User: Which surface of the target does this minibinder cover? The target is a bacterial TIGR04076 family protein.

Target sequence: MKKCKITVLKKTLDEELAKEYGVEGLTACPMHRAGEVFYADYAKPEGLCDEAWKAIYQYVFALSHGAKDGLFYYGDWIRKPGVAICSCNDGLRPVIFKIEATDEESKIDYDPVE

Starting binder: GRREILRYIDRLVEIARARGFSENQVDWLRHLRYYVRDLEIDMIIDQLEFFDRVWGPEIRADPDVYNEEFFRVHDEALALLRRLQ

Computed backbone of the complex, before any changes:
């Protein structure tokens, strides 16, 4: 399987929903910056938000194993095969990620657990 | 527990190899073992369901590869995992 590249494309803030449901002074996510890059070798890379990982890890797994399409339940609305455009699970200020497989092989040991 | 989950994963891998599933398809199933180490049940469920969505159509369309027992074992594994949540 291949390692995946995870790119922070943008940070968002839904100002209308934040006004209604957010705390005063809520800002876009402080955990990441646009342009930040992570390389996943099966597991969550160091520095990636845990909540973002929960939202995106299945796409990382699929792309690492050669999936090109069929990534979304209702069809593939991503123009380029082998690319996932995803967000973390924050409903007020989601971080937007691009995920794609690299040419680098995984170094994870898949030996059975005891 | 872990032993029963591993038994289902190993059975899926066994059938997949015997039927000539692709290397990517076999490795997808085999690599679920990584999630068993810490009993990450939700992740195993997600990736078994995702396997069927990504690969299921082409497997079912190929009579030389399609195997009813594979999908029966796949469904049984999901039922077990959902009980363990």
């Amino acid at each position: 399987m291949k390692k995946c590249k995870i790119t922070v494309l943008k940070k968002t803030l839904d100002e209308e929903l934040a006004k209604e449901y957010g705390v005063e002074g809520l800002t876009a996510c402080p955990m990441h910056r646009a342009g930040e890059v992570f390389y996943a070798d099966y597991a969550k890379p160091e520095g990636l938000c845990d909540e973002a990982w929960k939202a995106i890890y299945q796409y990382v797994f699929a792309l690492s194993h050669g999936a090109k399409d069929g990534l979304f339940y209702y069809g593939d609305w991503i123009r380029k095969p082998g690319v996932a455009i995803c967000s973390c699970n924050d409903g007020l200020r989601p971080v937007i990620f691009k995920i794609e497989a690299t040419d680098e092989e995984s170094k994870i040991d898949y030996d059975p657990v005891e | 527990g872990r032993r029963e989950i591993l038994r289902y994963i190993d059975r899926l891998v066994e059938i997949a190899r015997a039927r000539g599933f692709s290397e990517n398809q076999v490795d997808w199933l085999r690599h679920l073992r990584y999630y068993v180490r810490d009993l990450e049940i939700d992740m195993i469920i997600d990736q078994l369901e995702f396997f069927d969505r990504v690969w299921g159509p082409e497997i079912r369309a190929d009579p030389d590869v399609y195997n009813e027992e594979f999908f029966r074992v796949h469904d049984e594994a999901l039922a077990l995992l959902r009980r363990l949540q």

Expert: It covers a largely hydrophobic helical face, including target Tyr57, Phe61, Ala62 and His65, and nearby loops around Tyr42 and Leu71. The binder's second and third helices lie against this surface. All structures and outcomes here are computational predictions, and none comes from an assay.

User: What does H31L do in the binder's second helix?

Expert: Predicted affinity decreases sharply. Binder His31 touches target Met1, Phe61 and Tyr110 and hydrogen-bonds to His65, with a backbone hydrogen bond to Tyr42. The leucine variant cannot be placed reliably, so the cause is uncertain, but the site may need a polar partner for His65. The starting design remains the current lead.

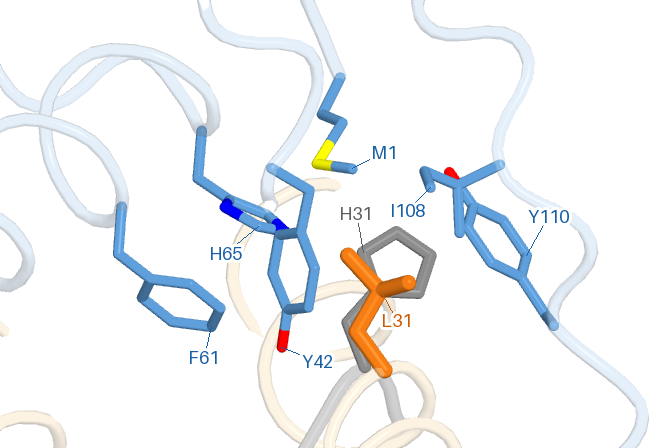
H31L, with the old side chain gray, the new one orange, and target Met1, Tyr42, Phe61, His65 and Tyr110 blue. In every panel, a dashed line is a polar contact in that particular model; the text follows the consensus of the predictions, so the two can differ.

User: And L32F next door?

Expert: L32F is predicted to be tolerated, leaving the current lead in place. Both side chains only graze target Phe61. Small gains at target Gly70 accompany losses at Tyr57, Gln58 and Phe61, so the larger ring seems to add nothing overall.

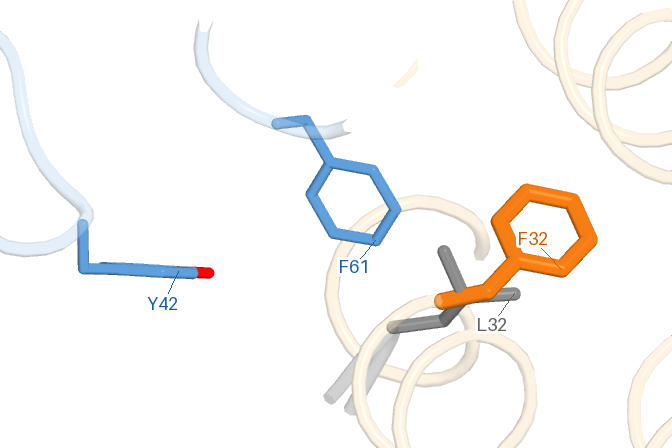
L32F beside target Tyr42 and Phe61.

User: What about W28Y?

Expert: Predicted affinity increases, and this variant becomes the current lead. Like tryptophan, binder Tyr28 rests against target Phe61, Ala62 and His65. Elsewhere, binder Tyr35 gains a hydrogen bond to the backbone of target Tyr42. The smaller aromatic ring may let the second helix settle more comfortably.

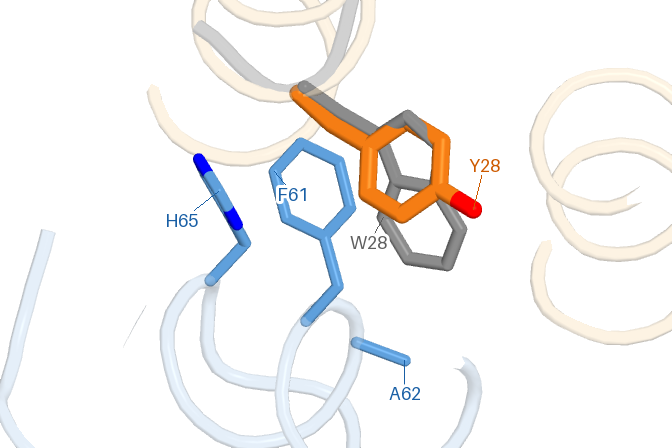
W28Y with target Phe61, Ala62 and His65.

User: How do D27A and L32H fare together?

Expert: This variant is expected to be a weaker binder than the current lead. Binder position 27 still skims target His65, and His32 keeps the Phe61 contact that leucine makes in this background. A polar ring may suit that hydrophobic neighbor poorly, but either substitution could be responsible.

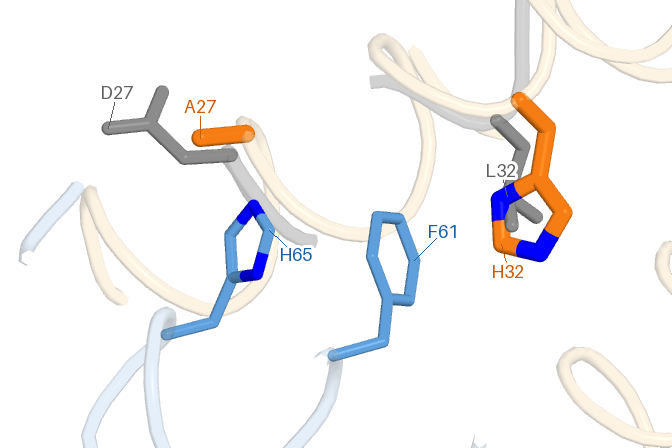
D27A and L32H near target Phe61 and His65.

User: What happens with L32I?

Expert: Predicted affinity decreases. Binder Leu32 leans on target Phe61, whereas isoleucine merely brushes Tyr42, and binder His31 also loses Phe61. Isoleucine is equally hydrophobic but branches nearer the backbone, which suggests that shape matters here.

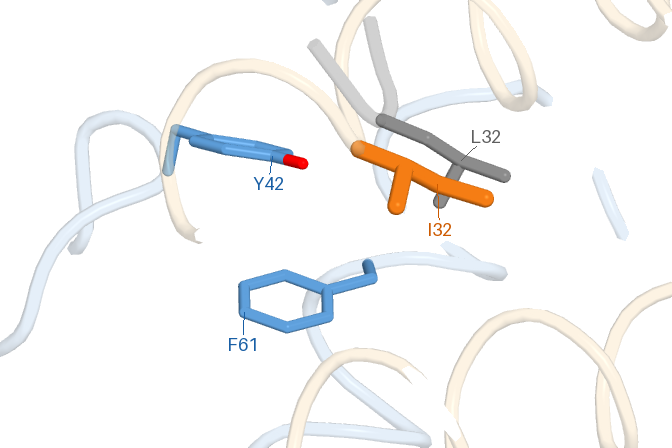
L32I with target Tyr42 and Phe61.

User: What does F50M do in the third helix?

Expert: Predicted affinity increases greatly, and F50M joins W28Y in the current lead. Methionine meets the same target residues as phenylalanine: Gln58, Tyr59, Ala62 and Leu71. Its flexible chain may fit this pocket better than a rigid ring. The second helix also gains contacts with target Tyr110 and a hydrogen bond from binder Tyr34 to the backbone of target Asp109.

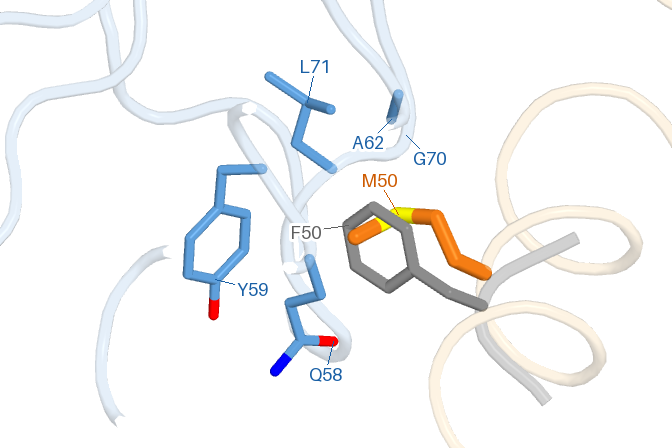
F50M among target Gln58, Tyr59, Ala62 and Leu71.

User: And Y35W combined with R53M?

Expert: The pair is predicted to be damaging. Binder Tyr35 hydrogen-bonds to the target backbone at Tyr42, and binder Arg53 does so at Gly70 and Leu71. Tryptophan and methionine still touch those residues but lose the bonds. Added packing apparently fails to compensate, though this variant cannot separate the two effects.

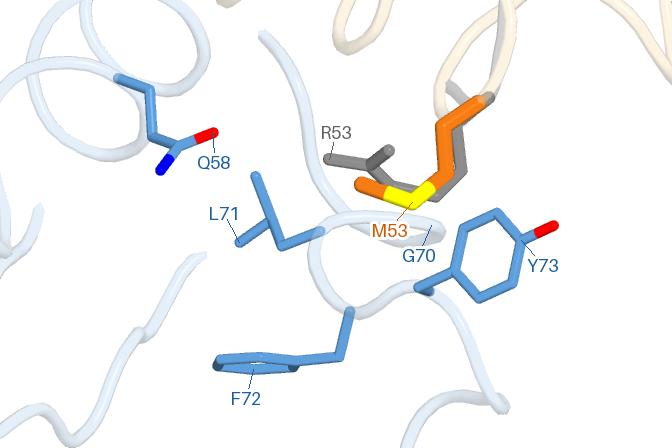
R53M beside target Gly70, Leu71, Phe72 and Tyr73.

User: How about D27P with R33F?

Expert: A much weaker binder is expected. Binder position 27 stays at the fringe of target His65, while position 33 trades target Pro112 for Val113. Binder Asn24 loses a hydrogen bond to the His65 backbone. Proline lacks the amide hydrogen that helices rely on and may distort the second helix, but R33F could contribute too.

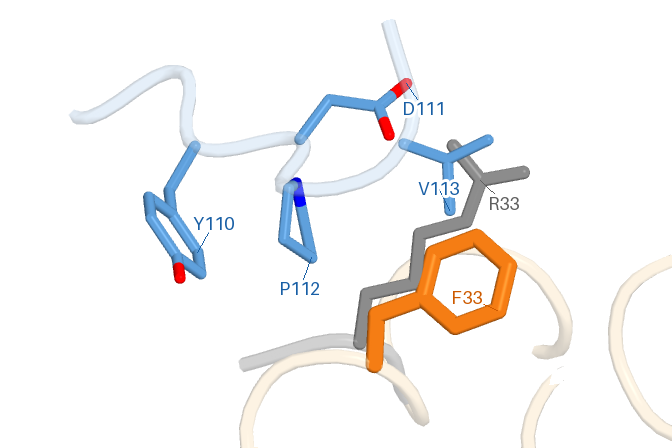
R33F near target Asp111, Pro112 and Val113.

User: What does M43E change?

Expert: Predicted affinity decreases. Either side chain at this third-helix position lies against target Tyr57, but a carboxylate is probably a poorer partner for the ring than nonpolar methionine. Some second-helix contacts with target Tyr42, Phe61 and Tyr110 also disappear.

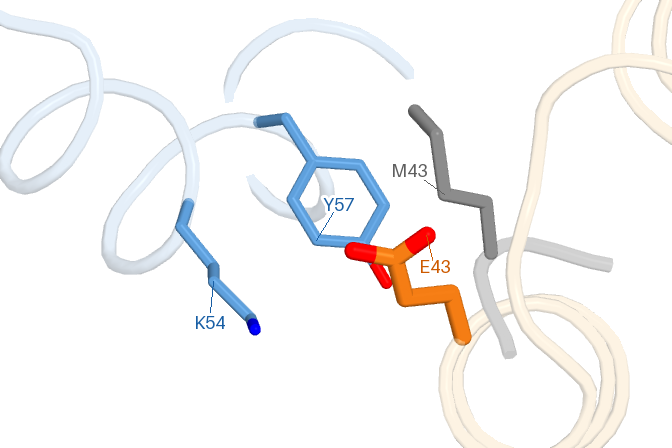
M43E with target Lys54 and Tyr57.

User: And M50V?

Expert: M50V is predicted to be damaging. Valine keeps only target Gln58, giving up Tyr59, Ala62 and Leu71. It appears too short to span the pocket that methionine fills.

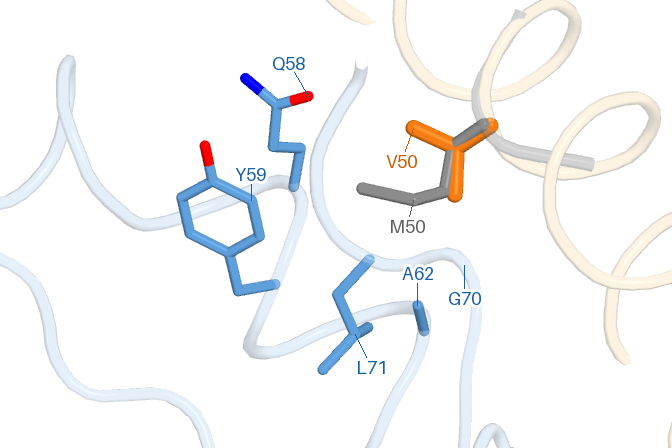
M50V among target Gln58, Tyr59, Ala62 and Leu71.

User: What about H31N together with Q47L?

Expert: The pair is predicted to be advantageous, and both enter the current lead. Binder Asn31 keeps the hydrogen bond to target His65 and the Phe61 contact, exchanging Met1 and Tyr110 for Ile108. On the third helix, Leu47 retains target Gln58 and Phe61 and adds Tyr57. Leucine plausibly suits those aromatic neighbors while asparagine preserves the polar link, but neither can be credited alone.

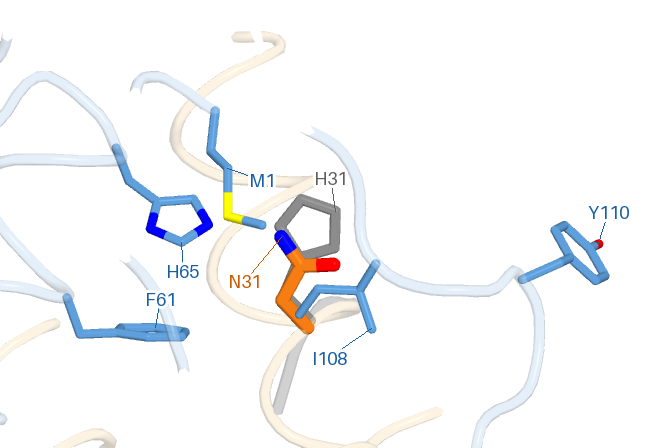
H31N with target Met1, Phe61, His65, Ile108 and Tyr110.

User: How does L32A plus R53A compare?

Expert: Predicted affinity decreases. Binder Ala32 hardly reaches target Phe61. Binder Ala53 loses arginine's hydrogen bonds to the target backbone at Gly70 and Leu71, along with most of its contact with that loop. Both truncations remove interactions, so both may contribute.

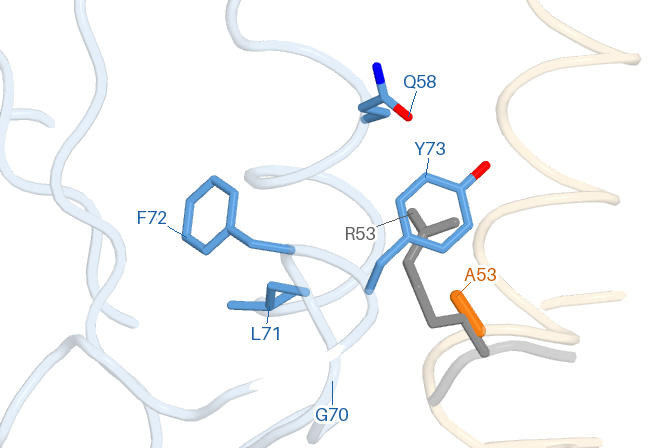
R53A beside target Gly70, Leu71, Phe72 and Tyr73.

User: And R53E by itself?

Expert: This variant is expected to be a weaker binder. Arginine can donate hydrogen bonds to the backbone carbonyls of target Gly70 and Leu71, while glutamate cannot and only grazes Gly70 and Tyr73. Binder Met50 also loses target Leu71. The loop seems to prefer a long hydrogen-bond donor.

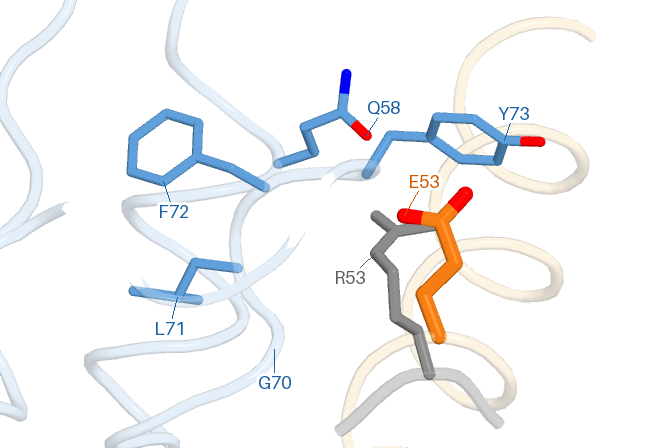
R53E with target Gly70, Leu71, Phe72 and Tyr73.

User: What does D27K do?

Expert: It is predicted to be damaging. Binder Asp27 makes only glancing contact with target His65, and lysine adds an equally faint one with Met1. The charge reversal might matter, but the contacts do not explain the result.

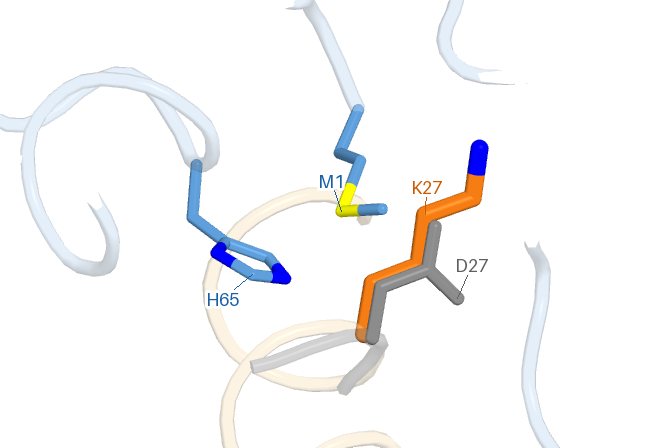
D27K near target Met1 and His65.

User: What happens with M50R?

Expert: Predicted affinity decreases steeply. Methionine sits among target Gln58, Tyr59, Ala62 and Leu71, whereas the arginine variant has no dependable bound arrangement. Burying a large charged group in this mostly nonpolar pocket is probably costly.

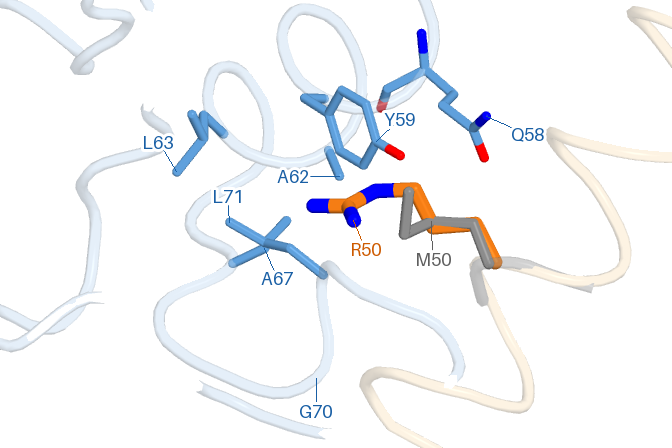
M50R laid onto the earlier design's pose, with target Gln58, Tyr59, Ala62 and Leu71.

User: And D27H with M50I?

Expert: A weaker binder is expected. Binder His27, like aspartate, scarcely meets target His65, while Ile50 retains only Gln58 of the target pocket. That echoes valine and suggests insufficient reach, although D27H may share the cost.

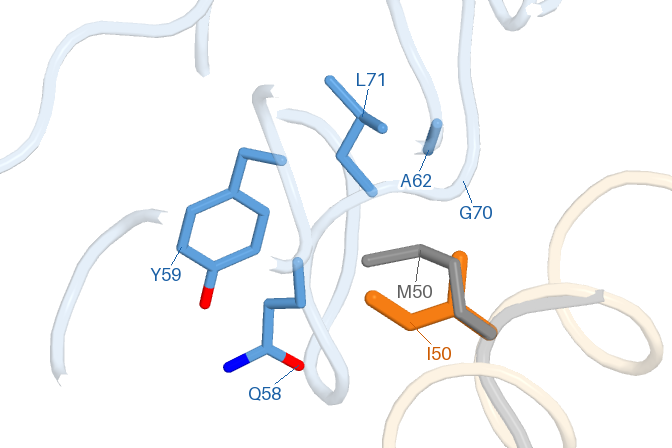
M50I among target Gln58, Tyr59, Ala62 and Leu71.

User: How does N24D fare?

Expert: Predicted affinity is essentially unchanged, so the current lead keeps Asn24. Both similarly sized side chains sit against target His65 from the second helix. Binder Glu49 gains a hydrogen bond to target Tyr73, without evident benefit.

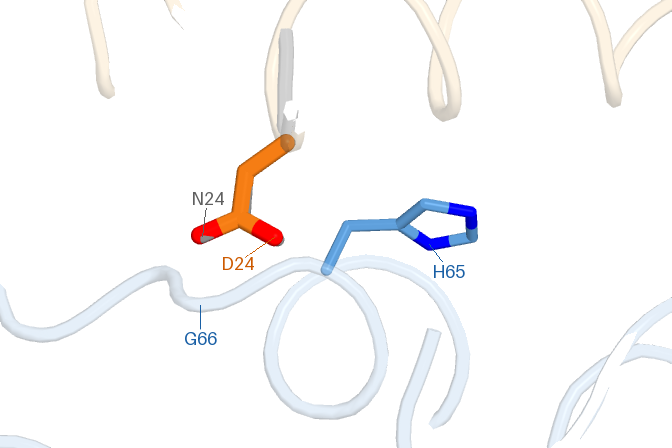
N24D beside target His65 and Gly66.

User: What about Y35W alone?

Expert: Y35W is predicted to be damaging. Tryptophan touches target Tyr42 and Phe61 but loses the hydrogen bond to the Tyr42 backbone, and binder Leu32 loses Phe61. Tyrosine's hydroxyl seems more useful here than extra ring area.

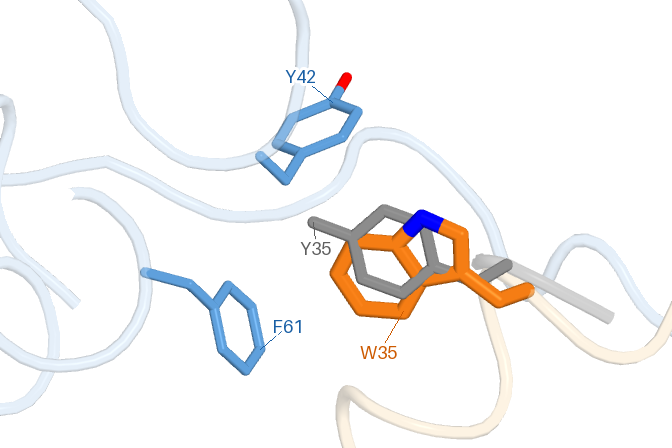
Y35W with target Tyr42 and Phe61.

User: And D27H alone?

Expert: Predicted affinity decreases. Contact with target His65 stays marginal, and binder Glu49 gains a hydrogen bond to target Tyr73, so the contacts offer no explanation. As with lysine, losing aspartate's negative charge is one possible cause.

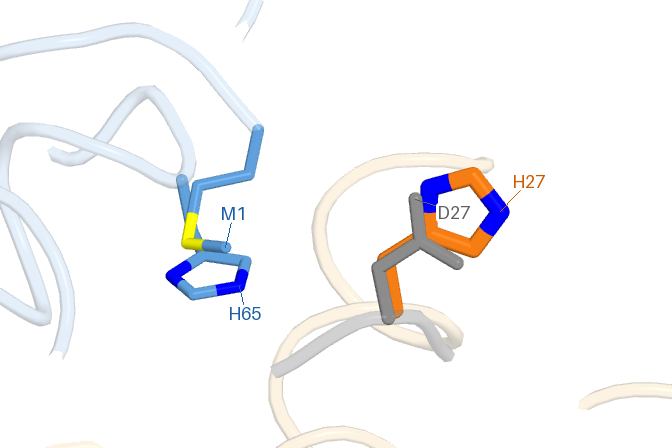
D27H near target Met1 and His65.

User: Which design ranks best overall?

Expert: The variant carrying W28Y, H31N, Q47L and F50M, which is expected to be a much stronger binder than the start and has a confidently modelled interface.

Its sequence: GRREILRYIDRLVEIARARGFSENQVDYLRNLRYYVRDLEIDMIIDLLEMFDRVWGPEIRADPDVYNEEFFRVHDEALALLRRLQ

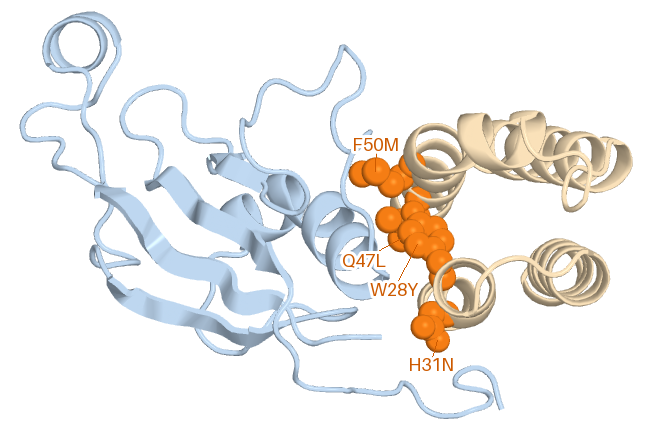
The whole final complex, with the target pale blue, the binder pale orange and side chains that differ from the start as orange spheres.

User: What does this target want from a binder?

Expert: The predictions favor well-fitted hydrophobic side chains over the target helix, bordered by hydrogen bonds. At binder position 50, they prefer long, flexible methionine for the pocket between target Tyr59, Ala62 and Leu71. Around target Phe61, they favor binder Tyr28 over tryptophan and support Leu32, where phenylalanine is tolerated in the starting background.

Among the polar contacts, they favor binder Tyr35 for the target backbone at Tyr42, binder Arg53 for the backbone at Gly70 and Leu71, and a side chain at binder position 31 that can hydrogen-bond to target His65. The benefit of binder Asn31 and Leu47 is supported only as a pair. Binder position 24 accepts asparagine or aspartate, and Asp27 is best kept despite its sparse contacts.

On the binder, the predictions argue against arginine or short branched residues at 50, leucine at 31, isoleucine at 32, tryptophan at 35, and glutamate at 43 or 53. Proline within the second helix is also suspect, though it appears only alongside another substitution.